# Designing a nanobody against a clostridial glutamate decarboxylase

The target, glutamate decarboxylase from Clostridia (possibly a single domain): MWTVIYIASDKETALKVEEAIRSEGFLVATREVMKSKRHGCYIEVIVPESEAQEAQNVILEKNL

The starting nanobody, numbered sequentially along its chain: QVQLQESGGGLVQPGGSLRLSCAASGTSSIGYNVGWYRQAPGKERELVASINSGAPPVYAESVEGRFTISRDNVKNTLYLQMNSLKPEDTAMYYCRDYESLSWGQGTQVTVSS

Co-folded model of the target and the binder:
């Protein structure tokens, strides 16, 4: 099962977080969630639950 | 595991205001990557608002302009200020700590005339 570990307001930030996690060897994906046509999207960064703590540690270590 | 406790829910008339709080219990502290979700009966849990260190808050469109998420760094408490409440805001509200992967047990908000 995959869980959300980060909510990004833009795609650039989401890609940065995704790259940081993937570069450490962990599975990661992003999922766009439509807010509205007027407000665009936010992006969920999702990882397997079994790797969530390690992925979160990467985010903290990289000051993201 | 970190235990989170929400408070501040209740019954309020349309147009009213409530402030929800979420804090960790014991020796733990709520993190800095945190958010509020809500779930109405028969619906999926949905994001209401979130904040991450170094980024602007994210809000669901249905609450933008009416709700404000904030964190008190002295009290280590997450807040959700809810203004101009509508009947469609009726739900169980949950706090989420993405760093500890914890959910709160929820606080009920009911907006009814």
């Amino acid at each position: 099962m995959w869980t959300v570990i980060y909510i990004a307001s833009d795609k650039e930030t989401a890609l940065k977080v995704e790259e940081a996690i993937r570069s450490e060897g962990f599975l990661v994906a992003t999922r766009e969630v439509m807010k509205s046509k007027r407000h665009g999207c936010y992006i969920e960064v999702i990882v397997p639950e079994s790797e969530a703590q390690e992925a979160q540690n990467v985010i903290l270590e990289k000051n993201l | 595991q970190v235990q989170l406790q929400e408070s501040g829910g209740g019954l309020v008339q349309p147009g009213g205001s409530l402030r929800l709080s979420c804090a960790a219990s014991g020796t733990s502290s709520i993190g800095y990557n945190v958010g509020w979700y809500r779930q109405a009966p028969g619906k999926e849990r949905e994001l209401v608002a979130s904040i991450n260190s170094g980024a602007p808050p994210v809000y669901a469109e249905s609450v933008e302009g009416r709700f404000t998420i904030s964190r008190d760094n002295v009290k280590n408490t997450l807040y959700l200020q809810m203004n101009s409440l509508k009947p469609e805001d009726t739900a169980m509200y949950y706090c989420r700590d993405y760093e500890s992967l914890s959910w709160g047990q929820g606080t009920q908000v009911t907006v009814s005339s």

Every structure and every effect on binding described here is computed, not measured.

## V58A/L101G

We begin by trimming two nanobody side chains. Val58 in CDR2 rests against the target's Ile7, Ser9 and Tyr42, and Leu101 in CDR3 against its Ala52. This mutant is predicted to bind more weakly than its parent, the starting design. It has no reliable placement, probably because both mutations remove nonpolar surface.

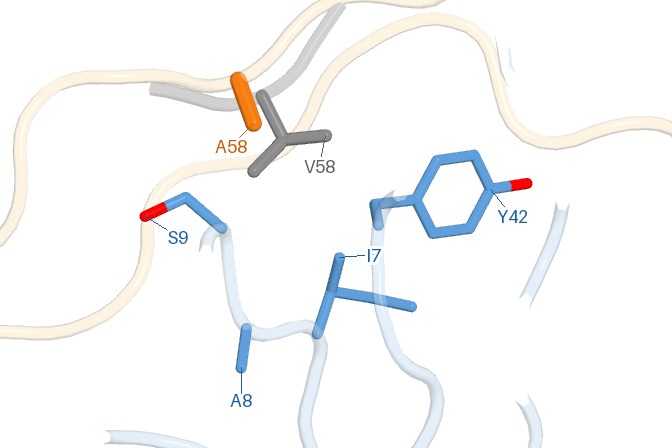
V58A on the parent's pose near target Ile7, Ser9 and Tyr42, with the old side chain gray, the new one orange and target residues blue. Here and below, any dashes link polar atoms that lie close in one sampled model; only those that persist from model to model count as bonds in the text.

## S50A/N52R/S53T/Y98L

In CDR2, Ser50 touches target Ile7, Asn52 meets Tyr6 and hydrogen-bonds to the Ile7 backbone, and Ser53 grazes Leu64. In CDR3, Tyr98 covers target Val4, Ile5 and Ile7, while its backbone bonds to Gln56. Predicted binding weakens, and the docking becomes uncertain. Several grips on one target strand change together, so we cannot blame any one mutation.

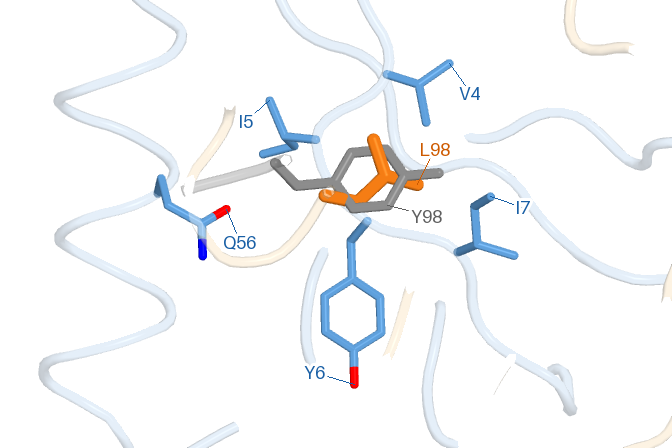
Y98L beside target Val4 to Ile7 and Gln56.

## Y98R

Now we change only Tyr98, the ring lying over the target's Val4, Ile5 and Ile7. Again the mutant is predicted to bind more weakly, with no dependable pose. In this arrangement, a charged arginine is probably a poor cover for such a greasy patch.

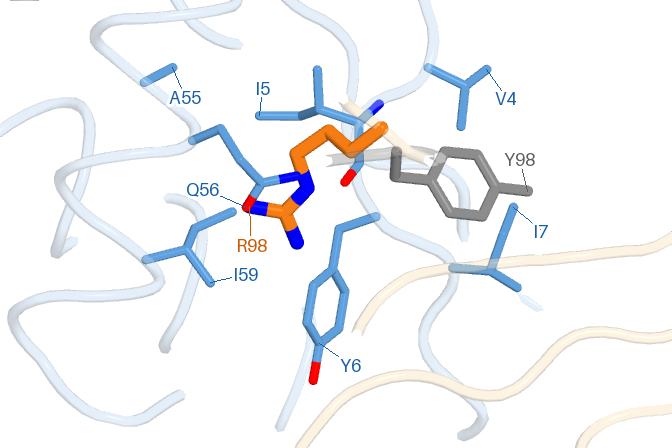
Y98R on the parent's pose, near target Val4 to Ile7 and Gln56.

## N52V

What about Asn52 alone, the partner of target Tyr6 and the Ile7 backbone? With valine here, binding is predicted to be weaker, and the complex is poorly defined. Valine cannot form the side-chain hydrogen bond and may be too short to compensate through packing.

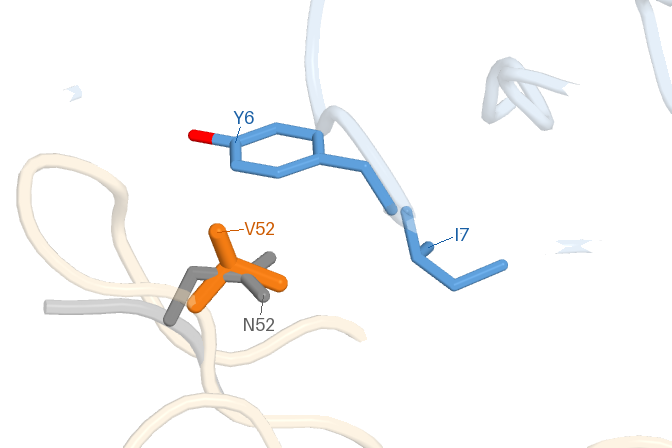
N52V on the parent's pose, beside target Tyr6 and Ile7.

## N33S/N52F/Y59W/L101M

Asn33 in CDR1 brushes target Gln56, and the backbone of Tyr59 in CDR2 bonds to Lys35. Asn52 still holds the target's strand, and Leu101 its Ala52. The mutant is predicted to bind about as tightly as the parent, which we keep.

Phe52 lies along target Ile5, Tyr6 and Ile7, Met101 reaches Ile5, Ala52 and Gln56, and framework Glu61 gains contact with Lys35. But Ser33 has no steady partner, Trp59 only skims Lys35, and Ser50 and Tyr98 let go of Ile7. New packing seems to offset the losses.

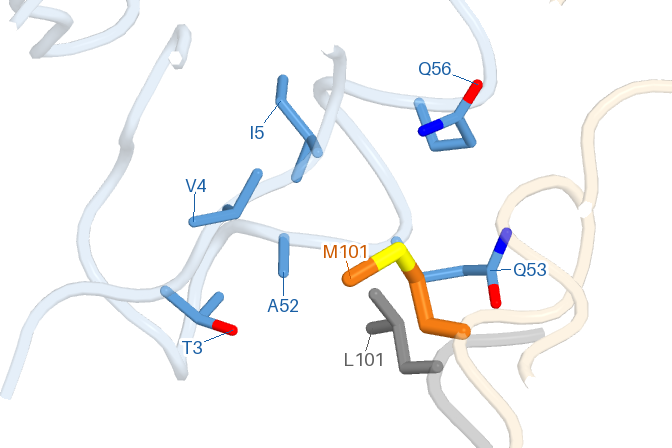
L101M among target Ile5, Ala52, Gln56 and their neighbors.

## P56R/V58H/R96N/Y98H

Pro56 in CDR2 has no regular partner, whereas Val58 and Tyr98 both cover target Ile7. Arg96 in CDR3 hydrogen-bonds to target Thr3 and the Val4 backbone. The prediction is weaker binding, without a trustworthy pose. More polar residues over Ile7 and a shorter reach at position 96 could each contribute.

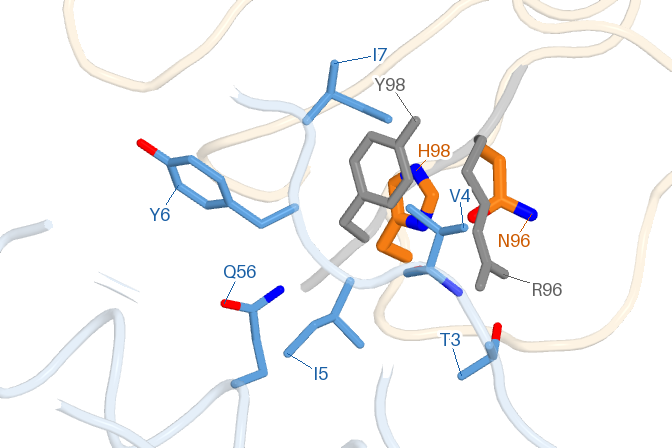
Y98H and R96N on the parent's pose, along target Thr3 to Ile7 and Gln56.

## A55R/E99V

Ala55 in CDR2 makes no lasting contact, and Glu99 in CDR3 leans on Gln56 and Leu60 of a target helix. This mutant is predicted to bind more tightly, and it becomes the parent.

Arg55 reaches target Thr13, Val99 keeps the Gln56 contact, and Leu101 picks up Thr3. The added reach may help, as may removing a charge beside Leu60, but we cannot separate the two.

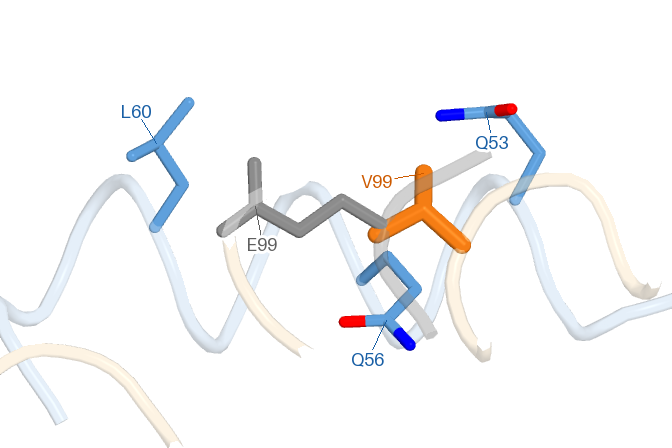
E99V beside target Gln53, Gln56 and Leu60.

## Y32N/Y98N

Two tyrosines become asparagines: Tyr32 in CDR1, which sits against target Leu60, and Tyr98, over Val4, Ile5 and Ile7. The result is weaker predicted binding and no clear docking. In this parent, apparently, nothing makes up for the lost aromatic surface.

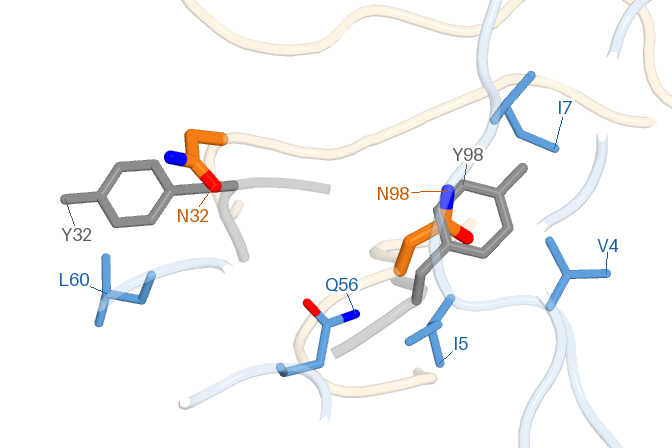
Y98N and Y32N near target Val4, Ile5, Ile7 and Leu60.

## N52D/Y98P

Asn52 touches target Tyr6 and Ile7 and bonds to the Ile7 backbone, while Tyr98 contacts both that strand and Gln56. The mutant is predicted to bind much more weakly and finds no convincing placement. Aspartate brings a charge to the strand, and proline constrains CDR3 and lacks a backbone NH. Either could be costly.

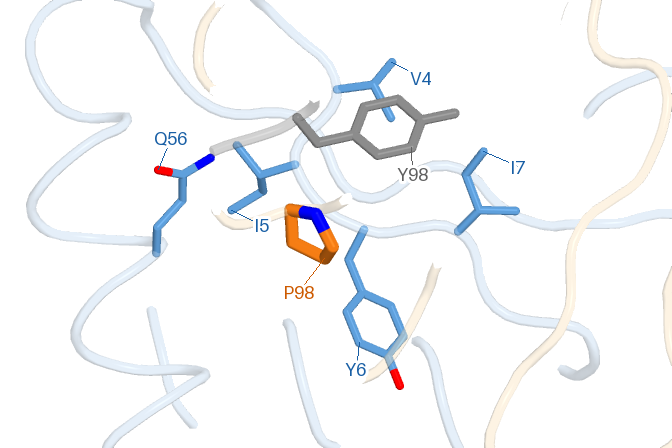
Y98P beside target Val4 to Ile7 and Gln56.

## Y32N/R55Y/Y98N/S100R

We again replace Tyr32 and Tyr98, which cover target Leu60 and the strand. We also change Arg55, on target Thr13, and Ser100 in CDR3, which has no steady partner. Binding is predicted to be much tighter, so this is our new parent.

The nanobody shifts. Asn32 just reaches target Asn63, Asn98 skims Val4 through Ile7, Tyr55 stays on Thr13, and Arg100 meets Gln56. Asn33 gives up a hydrogen bond to Gln56 to lie against Tyr6 and bond to the Ile7 backbone. Asn52 moves its own bond from that backbone to Tyr6, and Leu101 leaves Thr3.

Notice that Y32N/Y98N alone weakens predicted binding in the same parent. R55Y, S100R or both must make the difference, perhaps by favoring a pose in which small residues let the strand come closer.

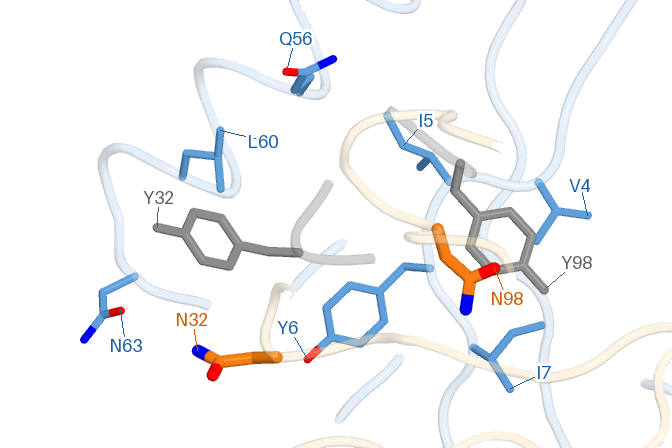
Y98N and Y32N with target Val4 to Ile7, Leu60 and Asn63.

## S50A/N52K/V58P/L101G

In the shifted pose, Ser50 touches target Ile7, Asn52 bonds to Tyr6, Val58 spans Ile7, Ser9 and Tyr42, and Leu101 meets Ile5 and Ala52. Changing all four gives far weaker predicted binding and an unresolved complex. The likely cause is that contacts in CDR2 and CDR3 are disturbed at once.

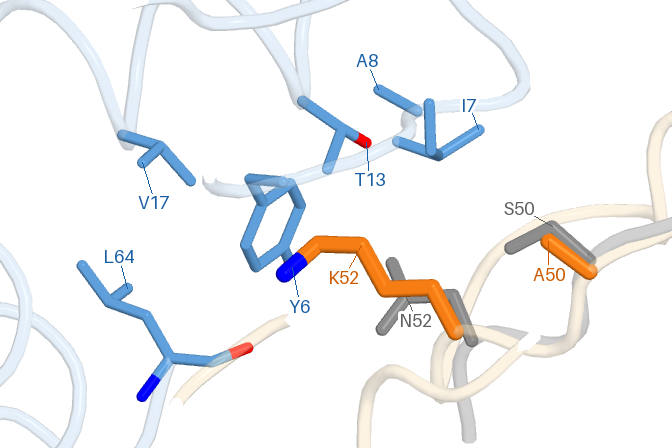
N52K and S50A on the parent's pose, near target Tyr6, Ile7 and Ala8.

## N98D

Asn98 makes only glancing contact with target Val4 through Ile7. Aspartate, almost the same shape, is predicted to bind much more weakly, with no reliable pose. Those light contacts hardly explain it, but burying a negative charge against the nonpolar strand might.

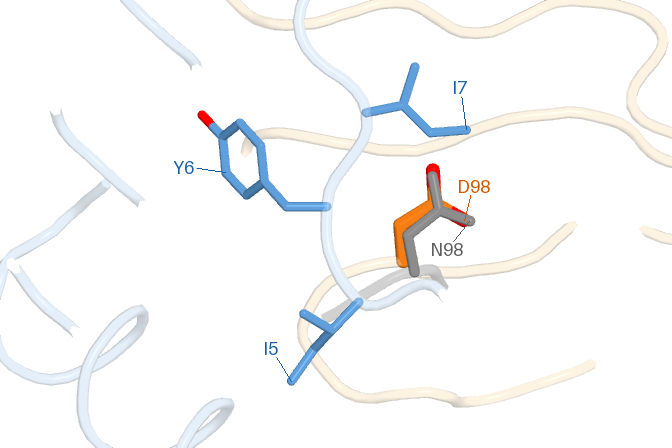
N98D beside target Ile5, Tyr6 and Ile7.

## N33D

We make the same swap at Asn33, which lies against target Tyr6 and bonds to the Ile7 backbone. Predicted binding becomes far weaker, and the placement is uncertain. Asparagine can donate a hydrogen bond to a backbone carbonyl, whereas a charged aspartate cannot and would probably be repelled.

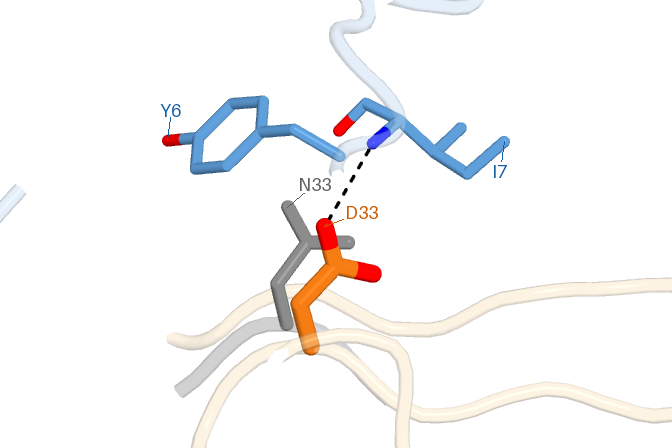
N33D beside target Tyr6 and Ile7.

## N52R

Asn52 both touches and hydrogen-bonds to target Tyr6. With arginine in its place, the nanobody is predicted to bind much more weakly and has no settled pose. Phenylalanine was accommodated in an earlier combination, so the trouble may be charge more than bulk.

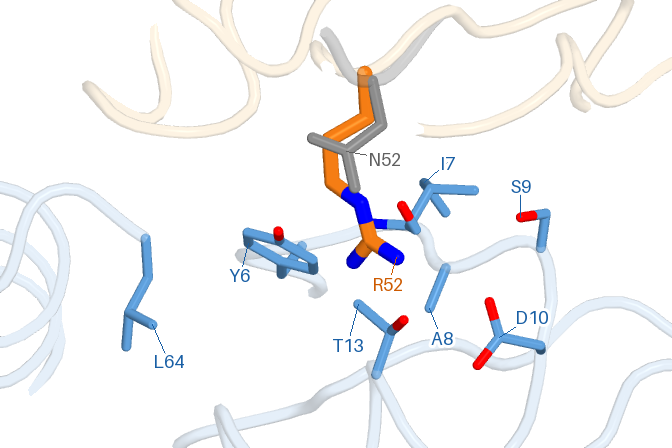
N52R on the parent's pose, near target Tyr6 to Asp10, Thr13 and Leu64.

## R96T

Back in CDR3, Arg96 bonds to the target's Thr3 and Val4 backbone. Much weaker binding is predicted for the threonine mutant, whose docking is undefined. Threonine is presumably too short to reach these partners.

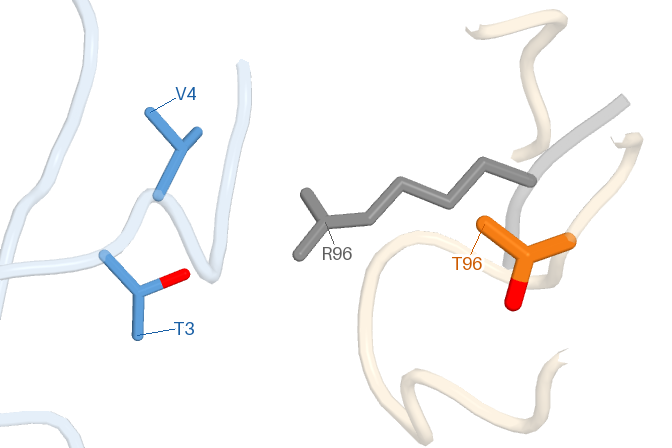
R96T near target Thr3 and Val4.

## R96Q

Glutamine offers a longer polar replacement for Arg96 and its bonds to target Thr3 and Val4. It too is predicted to bind far more weakly, without a credible pose. Polarity alone seems insufficient, and the site probably needs arginine's reach, multiple donors or charge.

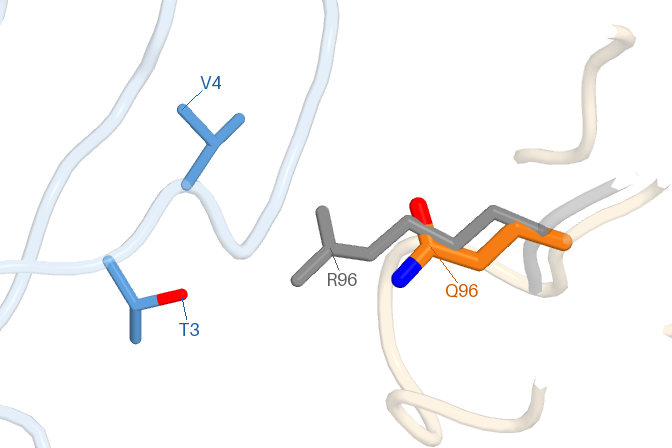
R96Q near target Thr3 and Val4.

## G31S

Gly31 in CDR1 has no steady contact with the target. The serine mutant is predicted to bind more tightly and takes over as parent.

Ser31 itself only brushes target Leu60. Elsewhere, Val99 gains contact with Tyr6, Arg100 moves from Gln56 to Leu60, and the Tyr59 backbone bonds to Lys35 again. Replacing a flexible glycine may steady the loop and help the other residues settle.

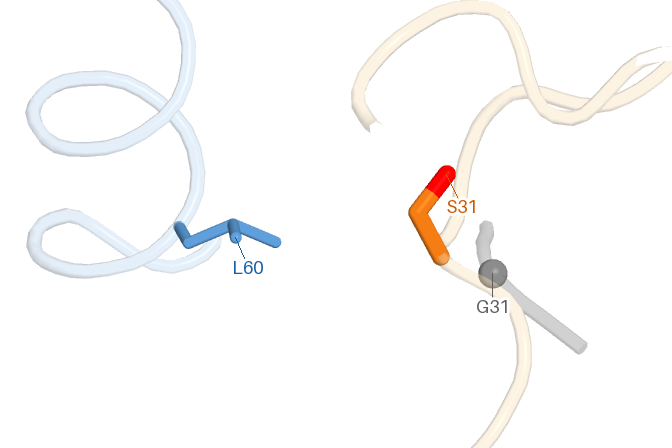
G31S beside target Leu60.

## S50G

Here we remove the small side chain of Ser50, which touches target Ile7. Binding is predicted to weaken. Gly50 makes no lasting contact, Val58 also leaves Ile7, and the bonds from Tyr59 to target Lys35 and from Glu61 to His39 disappear. Serine seems to support a whole stretch of the interface.

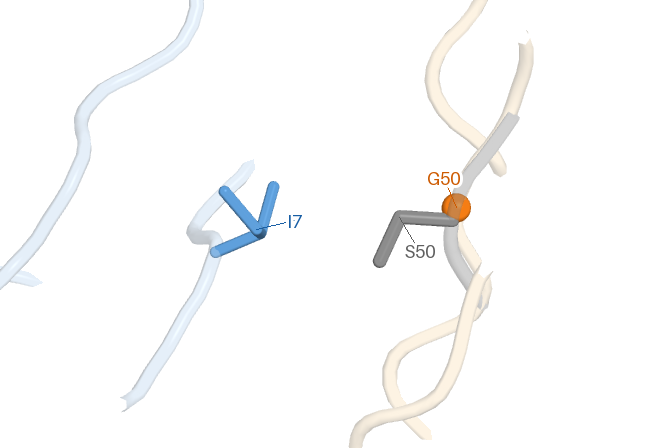
S50G beside target Ile7.

## Y59D/V99I/R100N/L101D

Tyr59 bonds through its backbone to target Lys35. Val99 makes a backbone-to-backbone bond with target Ile5 and nestles among Tyr6, Gln56, Ile59 and Leu60. Arg100 rests on Leu60, and Leu101 on Ile5 and Ala52. This mutant is predicted to bind much more weakly, so the parent stays.

Ile99 keeps the packing, but its backbone bonds to Gln56 instead of Ile5. Asp59 only grazes target Lys35 and His39, Asn100 Leu60, and Asp101 Gln56. Val58 loses Ile7, and Glu61 loses its bonds to Ser36 and His39. Putting a charge in place of Leu101's nonpolar contact is one plausible cause among several.

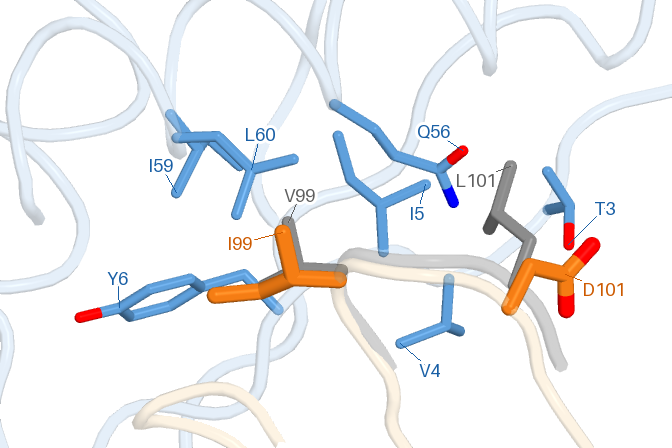
V99I and L101D among target Ile5, Tyr6, Gln56, Ile59 and Leu60.

## The resulting design: G31S/Y32N/A55Y/Y98N/E99V/S100R

The best design carries these six mutations. It has a confidently modelled interface and is predicted to bind much more tightly than the starting nanobody.

Its sequence is: QVQLQESGGGLVQPGGSLRLSCAASGTSSISNNVGWYRQAPGKERELVASINSGYPPVYAESVEGRFTISRDNVKNTLYLQMNSLKPEDTAMYYCRDNVRLSWGQGTQVTVSS

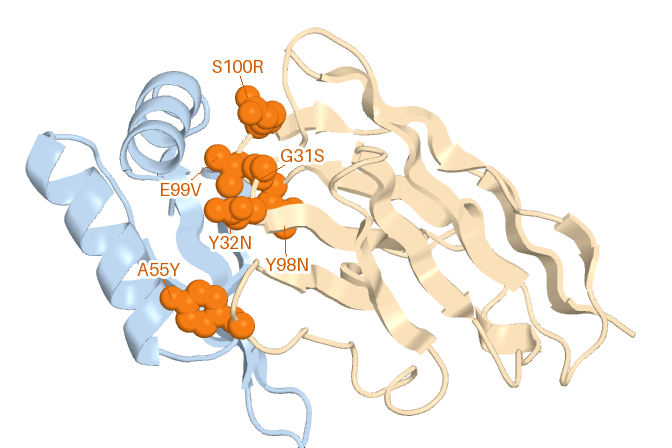
The final complex, with the target pale blue, the nanobody pale orange and the side chains that differ from the start as orange spheres.

So what does this target want? The predictions favor a binder that recognizes its strand from Thr3 to Ile7. That means arginine at nanobody position 96 for Thr3 and Val4, neutral asparagines at 33 and 52 for the Ile7 backbone and Tyr6, and the backbone of Val99 paired with Ile5.

Around those bonds, they favor close packing: Ser50 and Val58 on target Ile7, Leu47 and Val58 on Tyr42, and nonpolar Val99 and Leu101 between strand and helix. At the edges, Tyr55 meets target Thr13, Arg100 and Ser31 approach Leu60, and Tyr59, Glu61 and Glu64 hold the loop containing Lys35, Ser36 and His39.

They disfavor new charges at positions 33, 52 and 98, shorter replacements for Arg96, and glycine at 50. Asparagines at 32 and 98 are favored only in the company of Tyr55 and Arg100, so judge each side chain in the pose that its neighbors create.